# Editing a minibinder against Symbiodiniaceae dihydrofolate reductase

The binder covers a patch of Symbiodiniaceae dihydrofolate reductase where two helical stretches and their neighbouring loops form a largely hydrophobic surface, edged by polar and charged side chains. All structures here are predictions, and the binding outcomes are computed from them without experimental measurement.

Target sequence: MSRNHVIGKRGRLPWSIPEDFAYFLEAVRGDVCITGRKCYAELGSAIPGSGLHIVLSTQGITYPDAVVRPSLDAALQAARTHSSCDIANVWICGGTSVYRESFPIAEEFWATLVHADVDGDVYFPHNWQQHFPVEVSRRRSSDENYRYDFVIYRRR

Starting minibinder, 66 residues: SRRAAQDALMEQLRQAVRRLGIDGDEFVASFSERDKDRILFMHRNGQSVADLARLLGFEFERRKAQ

A model of the two together, with the target as the first chain:
């Protein structure tokens, strides 16, 4: 079972939304997380609380807190053999190319839609709406700086 | 060390929530070790002490009120 979670590094570049980051960490707790190598480097470690963190890389690099696989297909195979696979979800946690590669096969898209003067969603691959047209939940929230919705979309 | 960084961050948060009128000792005591790991990760990924104090302090006060 695969999920594509889109929590923007956009919150870091034009805005910072601590609730969004906390939401992401709680959502992936106990689950499998897949990131690209650059995304892993930016995070500085495996995602805390995840049951397994898989880094996509074709290089022979190893990490003390993550498993390396050379492709998304290999990472999904490793996730299936993980003992918690039937109960745990698989999260695609970025970056952009990993998100785009996942859209044909992911079951859900978890979005944080920021109400701003500038459209906050334009920095992700624009075709995600074609893959996930069904809105299944929405929760509005805000902090002292921003208003936003946590939305879950599903494929048809 | 990660423990030292974690302890320093908890002390900063204790003082920050005190400025918001929250019992800093009770607030810090409410966190499990797993919570502290997640909070340190958030801080290292750009979430300021002030922002974490507001987010987590508000949530702490809401739980107490229930």
């Amino acid at each position: 079972m695969s999920r594509n979670h889109v929590i923007g590094k956009r919150g870091r570049l034009p805005w910072s939304i601590p609730e969004d980051f906390a939401y992401f960490l709680e959502a992936v707790r106990g689950d499998v997380c897949i990131t690209g190598r650059k995304c892993y480097a930016e995070l500085g470690s495996a995602i805390p609380g995840s049951g397994l963190h898989i880094v996509l890389s074709t290089q022979g690099i190893t990490y003390p807190d993550a498993v390396v696989r050379p492709s998304l297909d290999a990472a999904l195979q490793a996730a299936r053999t993980h003992s918690s696979c039937d109960i745990a979800n698989v999260w695609i946690c970025g970056g952009t190319s990993v998100y785009r590669e996942s859209f044909p096969i992911a079951e859900e898209f978890w979005a944080t839609l920021v109400h701003a003067d500038v459209d906050g969603d334009v920095y992700f691959p624009h075709n995600w709406q074609q893959h996930f047209p069904v809105e299944v939940s929405r929760r509005r929230s805000s902090d002292e700086n921003y208003r936003y919705d946590f939305v879950i979309y599903r494929r048809r | 060390s990660r423990r030292a960084a974690q302890d320093a961050l908890m002390e900063q948060l204790r003082q920050a929530v005190r400025r918001l009128g929250i019992d800093g000792d009770e607030f810090v005591a409410s966190f499990s070790e797993r919570d502290k790991d997640r909070i340190l990760f958030m801080h290292r990924n750009g979430q300021s002490v002030a922002d974490l104090a507001r987010l987590l302090g508000f949530e702490f006060e809401r739980r107490k009120a229930q």

The target's Pro18, Phe21, Ala22, Leu25, Leu43 and Pro48 make up the nonpolar centre, with Ser16, Glu19, Arg29, Glu144 and Asn145 around it. The binder meets this surface with helix 3, helix 4 and the loop between them. Each variant is a single edit to the running best and is compared with that design.

## L55Y

This variant ranks far better than the start and becomes the running best. On binder helix 4, Leu55 lies against the target's Pro18 and Glu19; tyrosine keeps both contacts and also reaches Ala22. Hydrogen bonds appear nearby, from binder Gln47 to the target's Ile17 backbone, and from binder Asp51 and the Ser48 backbone to target Ser16. The broad ring probably covers the target helix more fully and helps the adjoining binder loop settle.

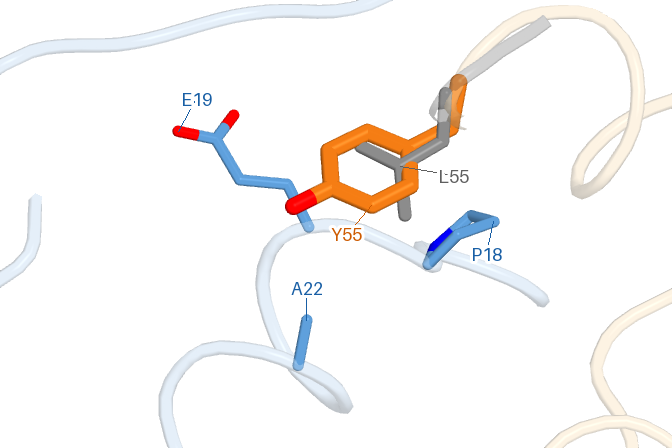
L55Y beside target Pro18, Glu19 and Ala22, with the old side chain in gray, the new one in orange and target residues in blue. Here and below, any dashes link polar atoms that lie close in one sampled model; the text follows the consensus of the predictions, so the two can differ.

## N45F

With N45F, the modelled interaction gets much weaker. Asn45, on binder helix 3, rests against target Phe21 and Leu43 and hydrogen-bonds to the Leu43 backbone. The variant has no reliable predicted placement, so its contacts are unknown. A phenyl ring cannot form that hydrogen bond and may also be too bulky.

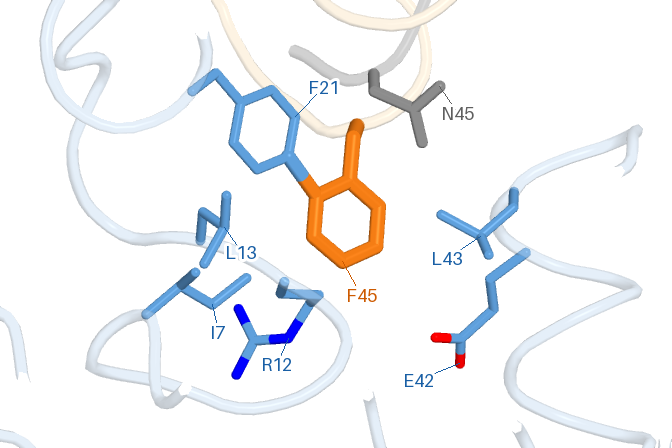
N45F among target Arg12, Phe21, Glu42 and Leu43.

## F41D

F41D leaves the design far less likely to bind, by the model. Phe41 projects from binder helix 3 into the target's hydrophobic cluster of Phe21, Leu25, Leu43, Ile47 and Pro48. With aspartate, no dependable arrangement of the complex emerges. Losing the ring and placing a charge among nonpolar groups are both plausible costs.

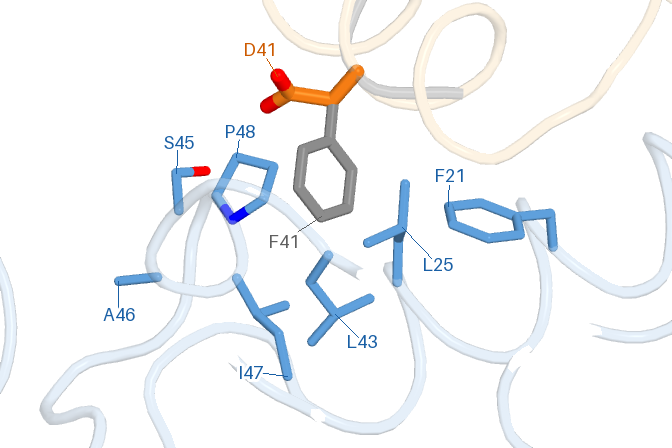
F41D laid onto the earlier design's pose, with target Phe21, Leu25, Leu43, Ile47 and Pro48.

## N45I

Isoleucine at binder position 45 is far inferior by the score, and the binder's position on the target becomes uncertain. Isoleucine is closer to asparagine in size than phenylalanine is, but its side chain is equally unable to bond to the target's Leu43 backbone. This suggests that polarity matters here, beyond any question of bulk.

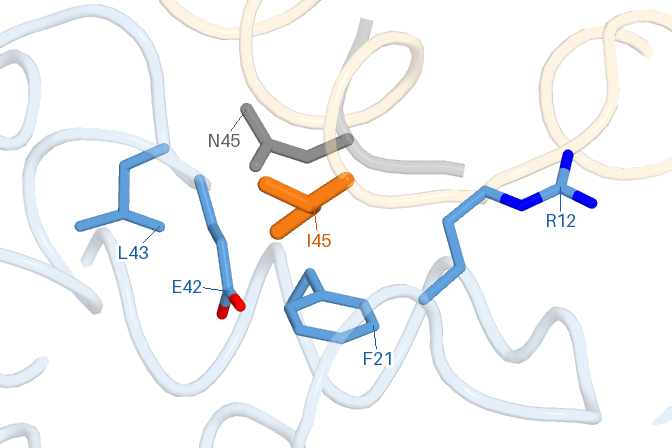
N45I with target Arg12, Phe21, Glu42 and Leu43.

## F41I

The F41I variant ranks far worse. Binder position 41 stays hydrophobic this time, yet the model again cannot place the binder with confidence. A shorter, branched side chain probably fails to span the target cluster from Phe21 to Pro48 as the flat ring does.

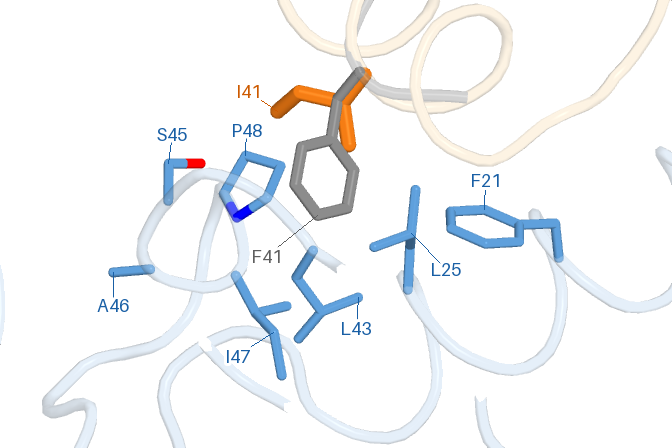
F41I laid onto the earlier design's pose, facing target Phe21, Leu25, Leu43, Ile47 and Pro48.

## D51Y

D51Y weakens the modelled interaction sharply. In the running best, Asp51 on binder helix 4 hydrogen-bonds to target Ser16 and Asn145 and sits against Pro18. The tyrosine variant gives no trustworthy binding geometry. Its ring would carry the polar group much farther out, which likely disrupts the short bridge between two target loops.

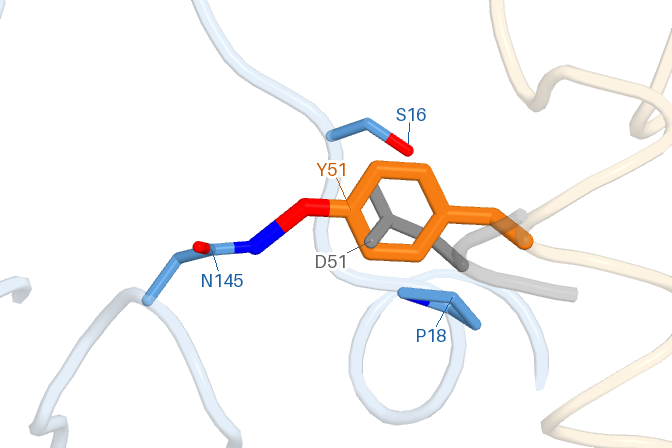
D51Y near target Ser16, Pro18 and Asn145.

## M42F

By the model, M42F is much less likely to bind. Met42 on binder helix 3 lies along target Pro18, Phe21, Ala22 and Leu25, whereas the variant's placement is too uncertain to assign contacts. Methionine can bend to follow a helix surface, and a rigid ring may be unable to fit the same space.

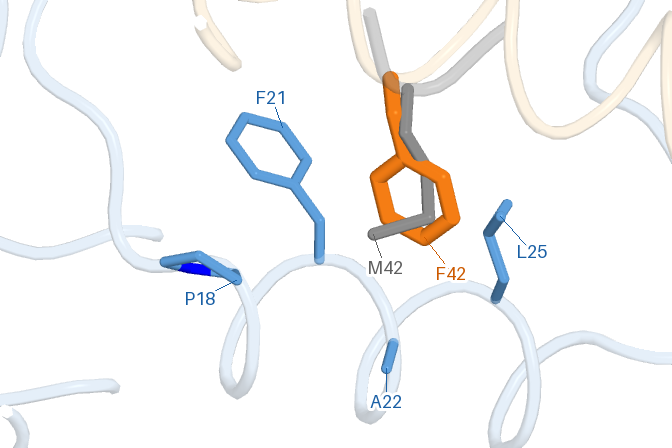
M42F alongside target Pro18, Phe21, Ala22 and Leu25.

## R38E

R38E ranks better and joins L55Y in the running best. Arg38 on binder helix 3 touches target Leu25 but holds a positive charge close to target Arg29. Glutamate forms a salt bridge with that arginine and leans on target Pro48. Turning repulsion into attraction is the likely benefit, even though binder Arg34 now lies near Arg29.

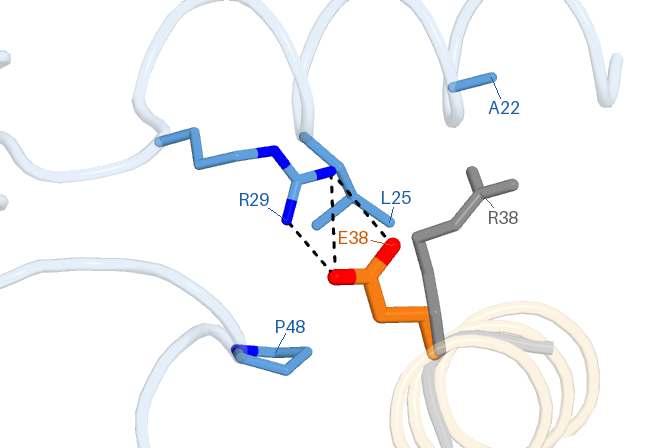
R38E with target Ala22, Leu25, Arg29 and Pro48.

## R34L

The ranking is about the same with R34L, so the edit is not carried forward. Leucine removes the charge on binder helix 3 that sits near target Arg29 and makes contact with target Pro48, while binder Glu38 picks up target Leu25. These changes look favourable, and the contacts do not explain why they bring no gain.

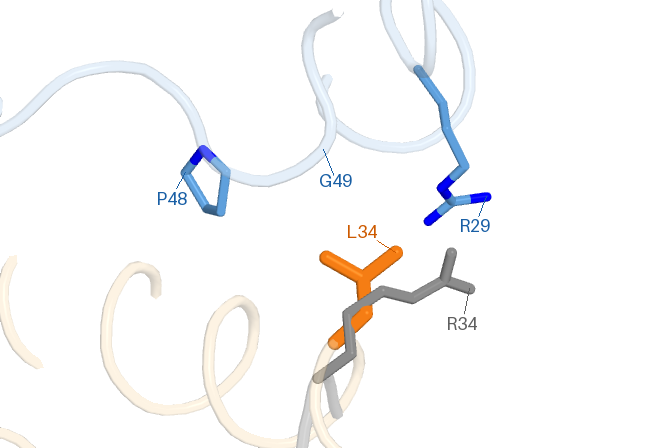
R34L near target Arg29, Pro48 and Gly49.

## R34Q

R34Q leaves the modelled interaction essentially unchanged, and the binder keeps Arg34. Glutamine only grazes target Arg29 and Gly49, and binder Glu38 again gains contact with target Leu25. Charged, nonpolar and neutral polar side chains all fare alike, suggesting that position 34 is too peripheral to matter much.

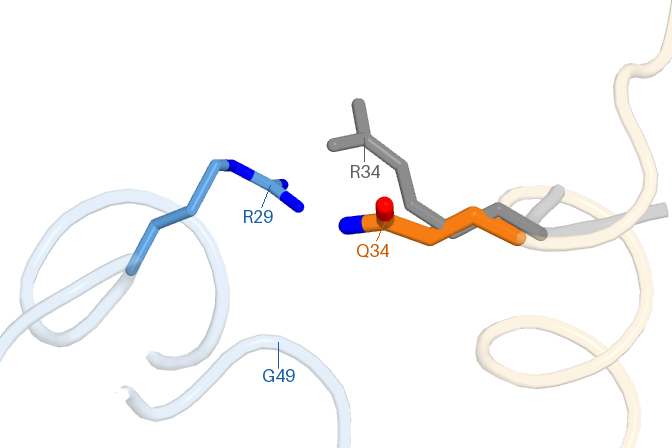
R34Q beside target Arg29 and Gly49.

## Q47S

Q47S is inferior by the score. From the binder loop, Gln47 hydrogen-bonds to the backbone of target Trp15 and Ile17 and touches Ser16 and Phe21. Serine replaces all this with a bond to Ser16. Binder Ser48 also loses its backbone bond to target Ser16, and binder Met42 leaves target Pro18 and Leu25, although binder Glu38 gains the latter. Serine seems too short to anchor the loop in the same way.

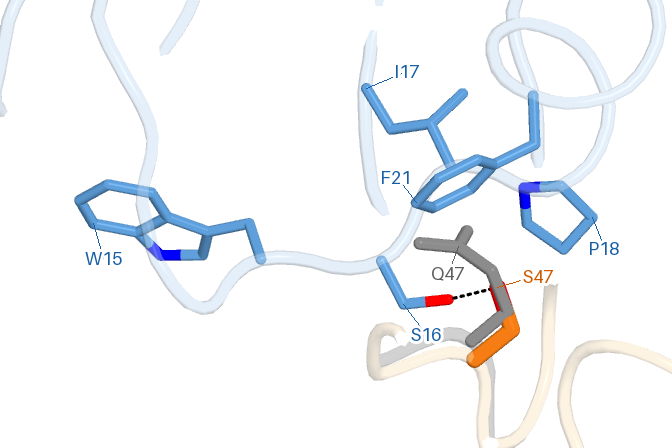
Q47S with target Trp15, Ser16, Ile17, Pro18 and Phe21.

## M42L

Leucine at binder position 42 ranks far worse. It keeps methionine's contacts with target Phe21 and Leu25 but no longer reaches Pro18, a modest change that only partly explains so large a drop. Together with M42F, the result suggests that this site needs a long, flexible, unbranched side chain.

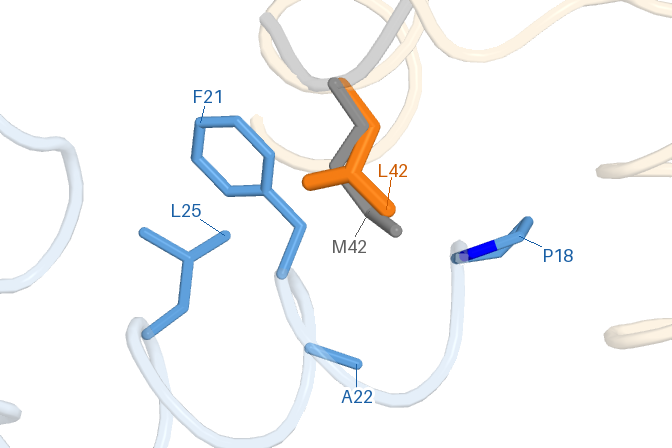
M42L against target Pro18, Phe21, Ala22 and Leu25.

## Q47V

The modelled interaction gets weaker with Q47V. Valine in the binder loop touches target Ser16, Pro18 and Phe21 but cannot supply glutamine's bonds to the target backbone. Target Ser16 gains a bond to the binder's Asn45 backbone while losing those to binder Ser48 and Asp51, and binder Met42 parts from target Pro18. Nonpolar contact apparently does not make up for the disturbed polar network.

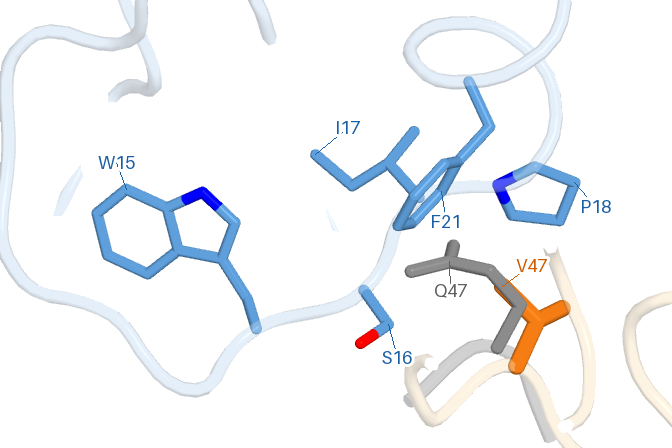
Q47V among target Trp15, Ser16, Ile17, Pro18 and Phe21.

## F58R

F58R makes the design more likely to bind, by the model, and is carried forward with L55Y and R38E. Phe58 on binder helix 4 has no consistent contact with the target. Arginine forms a salt bridge with target Glu144, which also pairs with binder Arg54. Its reach and positive charge appear well suited to this acidic loop.

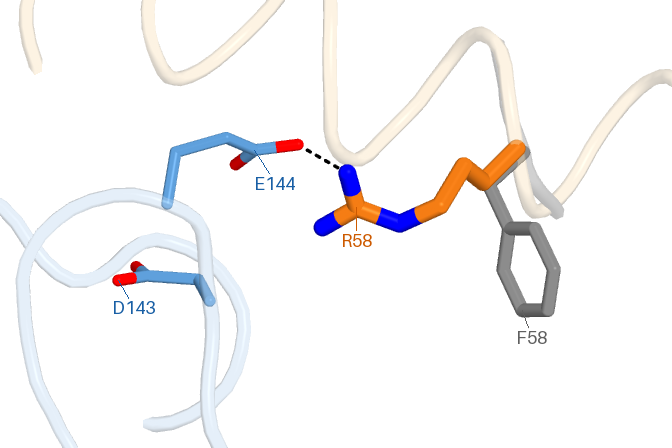
F58R near target Asp143 and Glu144.

## D51E

D51E ranks worse. Binder Glu51 retains the charge, the bond to target Ser16 and the contact with Pro18, but loses the bond to target Asn145. Binder Gln47 trades its bond to the target's Ile17 backbone for one to Ser16, and binder Ser48 loses its own bond there. The extra methylene probably pushes a closely fitted network out of alignment.

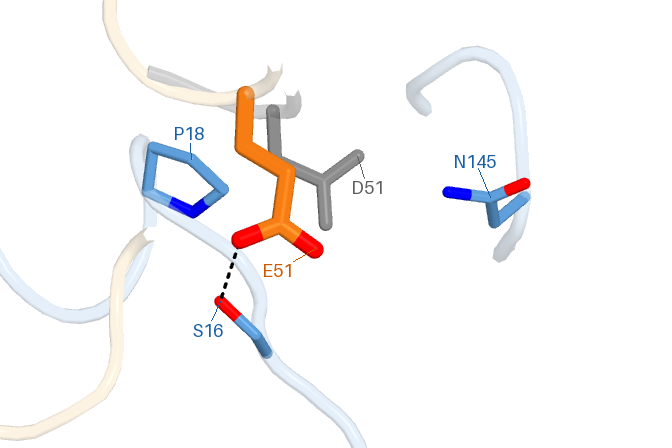
D51E with target Ser16, Pro18 and Asn145.

## F41L

By the score, F41L is far inferior. Leucine still meets target Phe21, Leu43 and Pro48 but misses Leu25 and Ile47. Binder Asn45 loses its bond to the target's Leu43 backbone, and binder Gln47 leaves target Phe21 while gaining a bond to Ser16. As with the other replacements here, the full ring seems necessary to fill the cluster, and it may also position its neighbours.

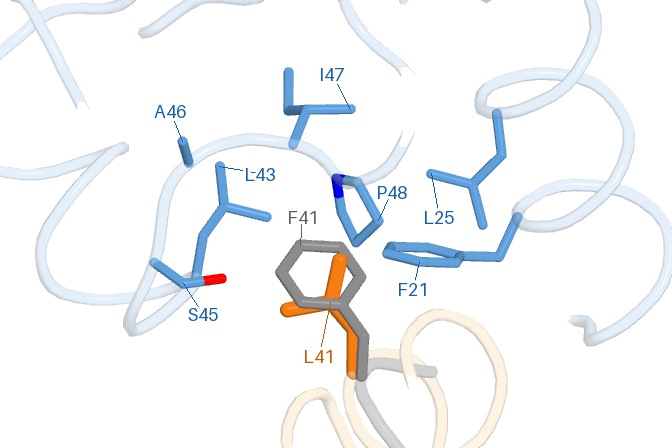
F41L facing target Phe21, Leu25, Leu43, Ile47 and Pro48.

## L52Y

The modelled interaction becomes much weaker with L52Y. Both leucine and tyrosine at this site on binder helix 4 touch target Pro18, but in the variant, binder Met42 and Gln47 no longer do. The larger ring may crowd them away from the proline without adding a partner of its own.

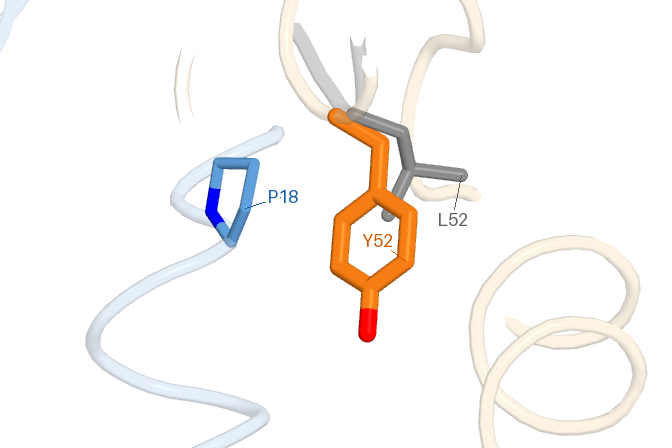
L52Y beside target Pro18.

## D51S

With serine at binder position 51, the model rates binding as less likely. Contact with target Pro18 remains, but the hydrogen bonds to target Ser16 and Asn145 disappear, and binder Gln47 slips off the proline. Serine is probably too short to bridge the loops. With glutamate and tyrosine also ranking lower, aspartate's geometry appears to be the closest match.

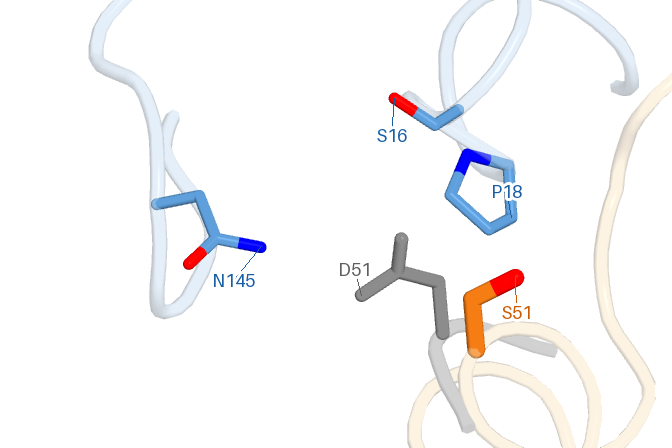
D51S alongside target Ser16, Pro18 and Asn145.

## N45F, revisited

Made on the running best that now includes R38E and F58R, N45F again ranks far worse. This time the contacts can be read: binder Phe45 lies against target Phe21, Glu42 and Leu43, without asparagine's bond to the Leu43 backbone. Binder Phe41 also loses target Ile47, and binder Gln47 loses target Pro18. The added salt bridges do not seem to compensate for the missing polar anchor.

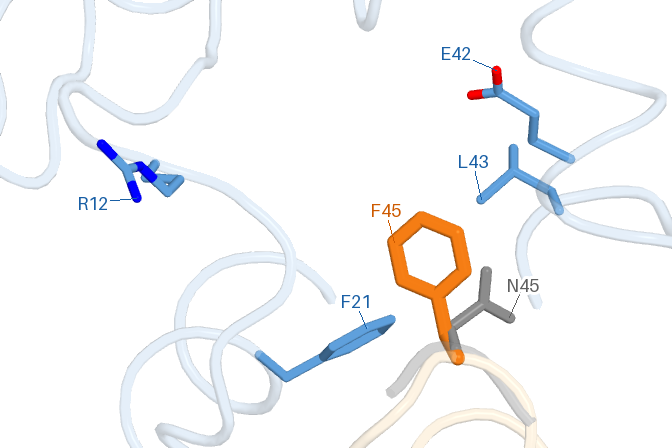
N45F with target Arg12, Phe21, Glu42 and Leu43.

## The resulting design

The best design overall carries R38E, L55Y and F58R. It ranks far better than the start, and its interface is predicted with confidence.

Final sequence: SRRAAQDALMEQLRQAVRRLGIDGDEFVASFSERDKDEILFMHRNGQSVADLARYLGREFERRKAQ

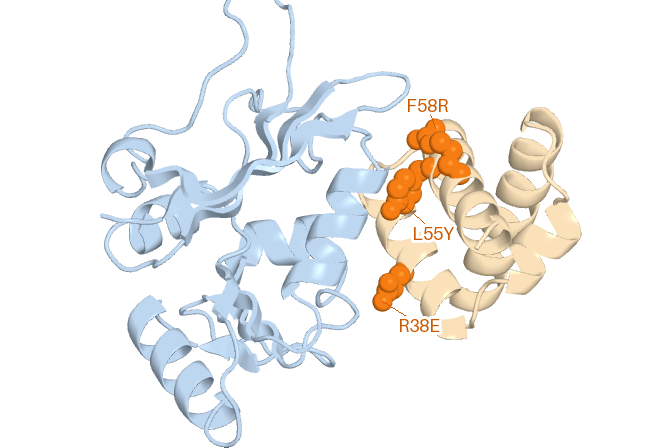
The whole final complex, with the target in pale blue, the binder in pale orange and the side chains that differ from the start as orange spheres.

## What this target wants from a binder

The predictions favour a closely fitted hydrophobic centre. Binder Phe41 spans the target's Phe21, Leu25, Leu43, Ile47 and Pro48, while flexible Met42 and aliphatic Leu52 on the binder fit around target Pro18. Binder position 55 has room for a larger side chain, with tyrosine extending the contact to target Ala22.

Beside this centre, they favour polar side chains of particular lengths. Binder Asn45 bonds to the target's Leu43 backbone, binder Gln47 to its Ile17 backbone, and binder Asp51 to its Ser16 and Asn145. At the rim, complementary charges are preferred: binder Glu38 opposite target Arg29, and binder Arg54 and Arg58 opposite target Glu144. Binder position 34 tolerates each side chain tried.

The binder edits to avoid, by the model, are smaller or charged residues at 41, branched or aromatic ones at 42, a bulky ring at 52, nonpolar replacements at 45 or 47, a shorter side chain at 47, and a change of length at 51. Even conservative swaps such as F41L, M42L and D51E weaken the predicted interaction, so shape appears to matter here as much as chemical class.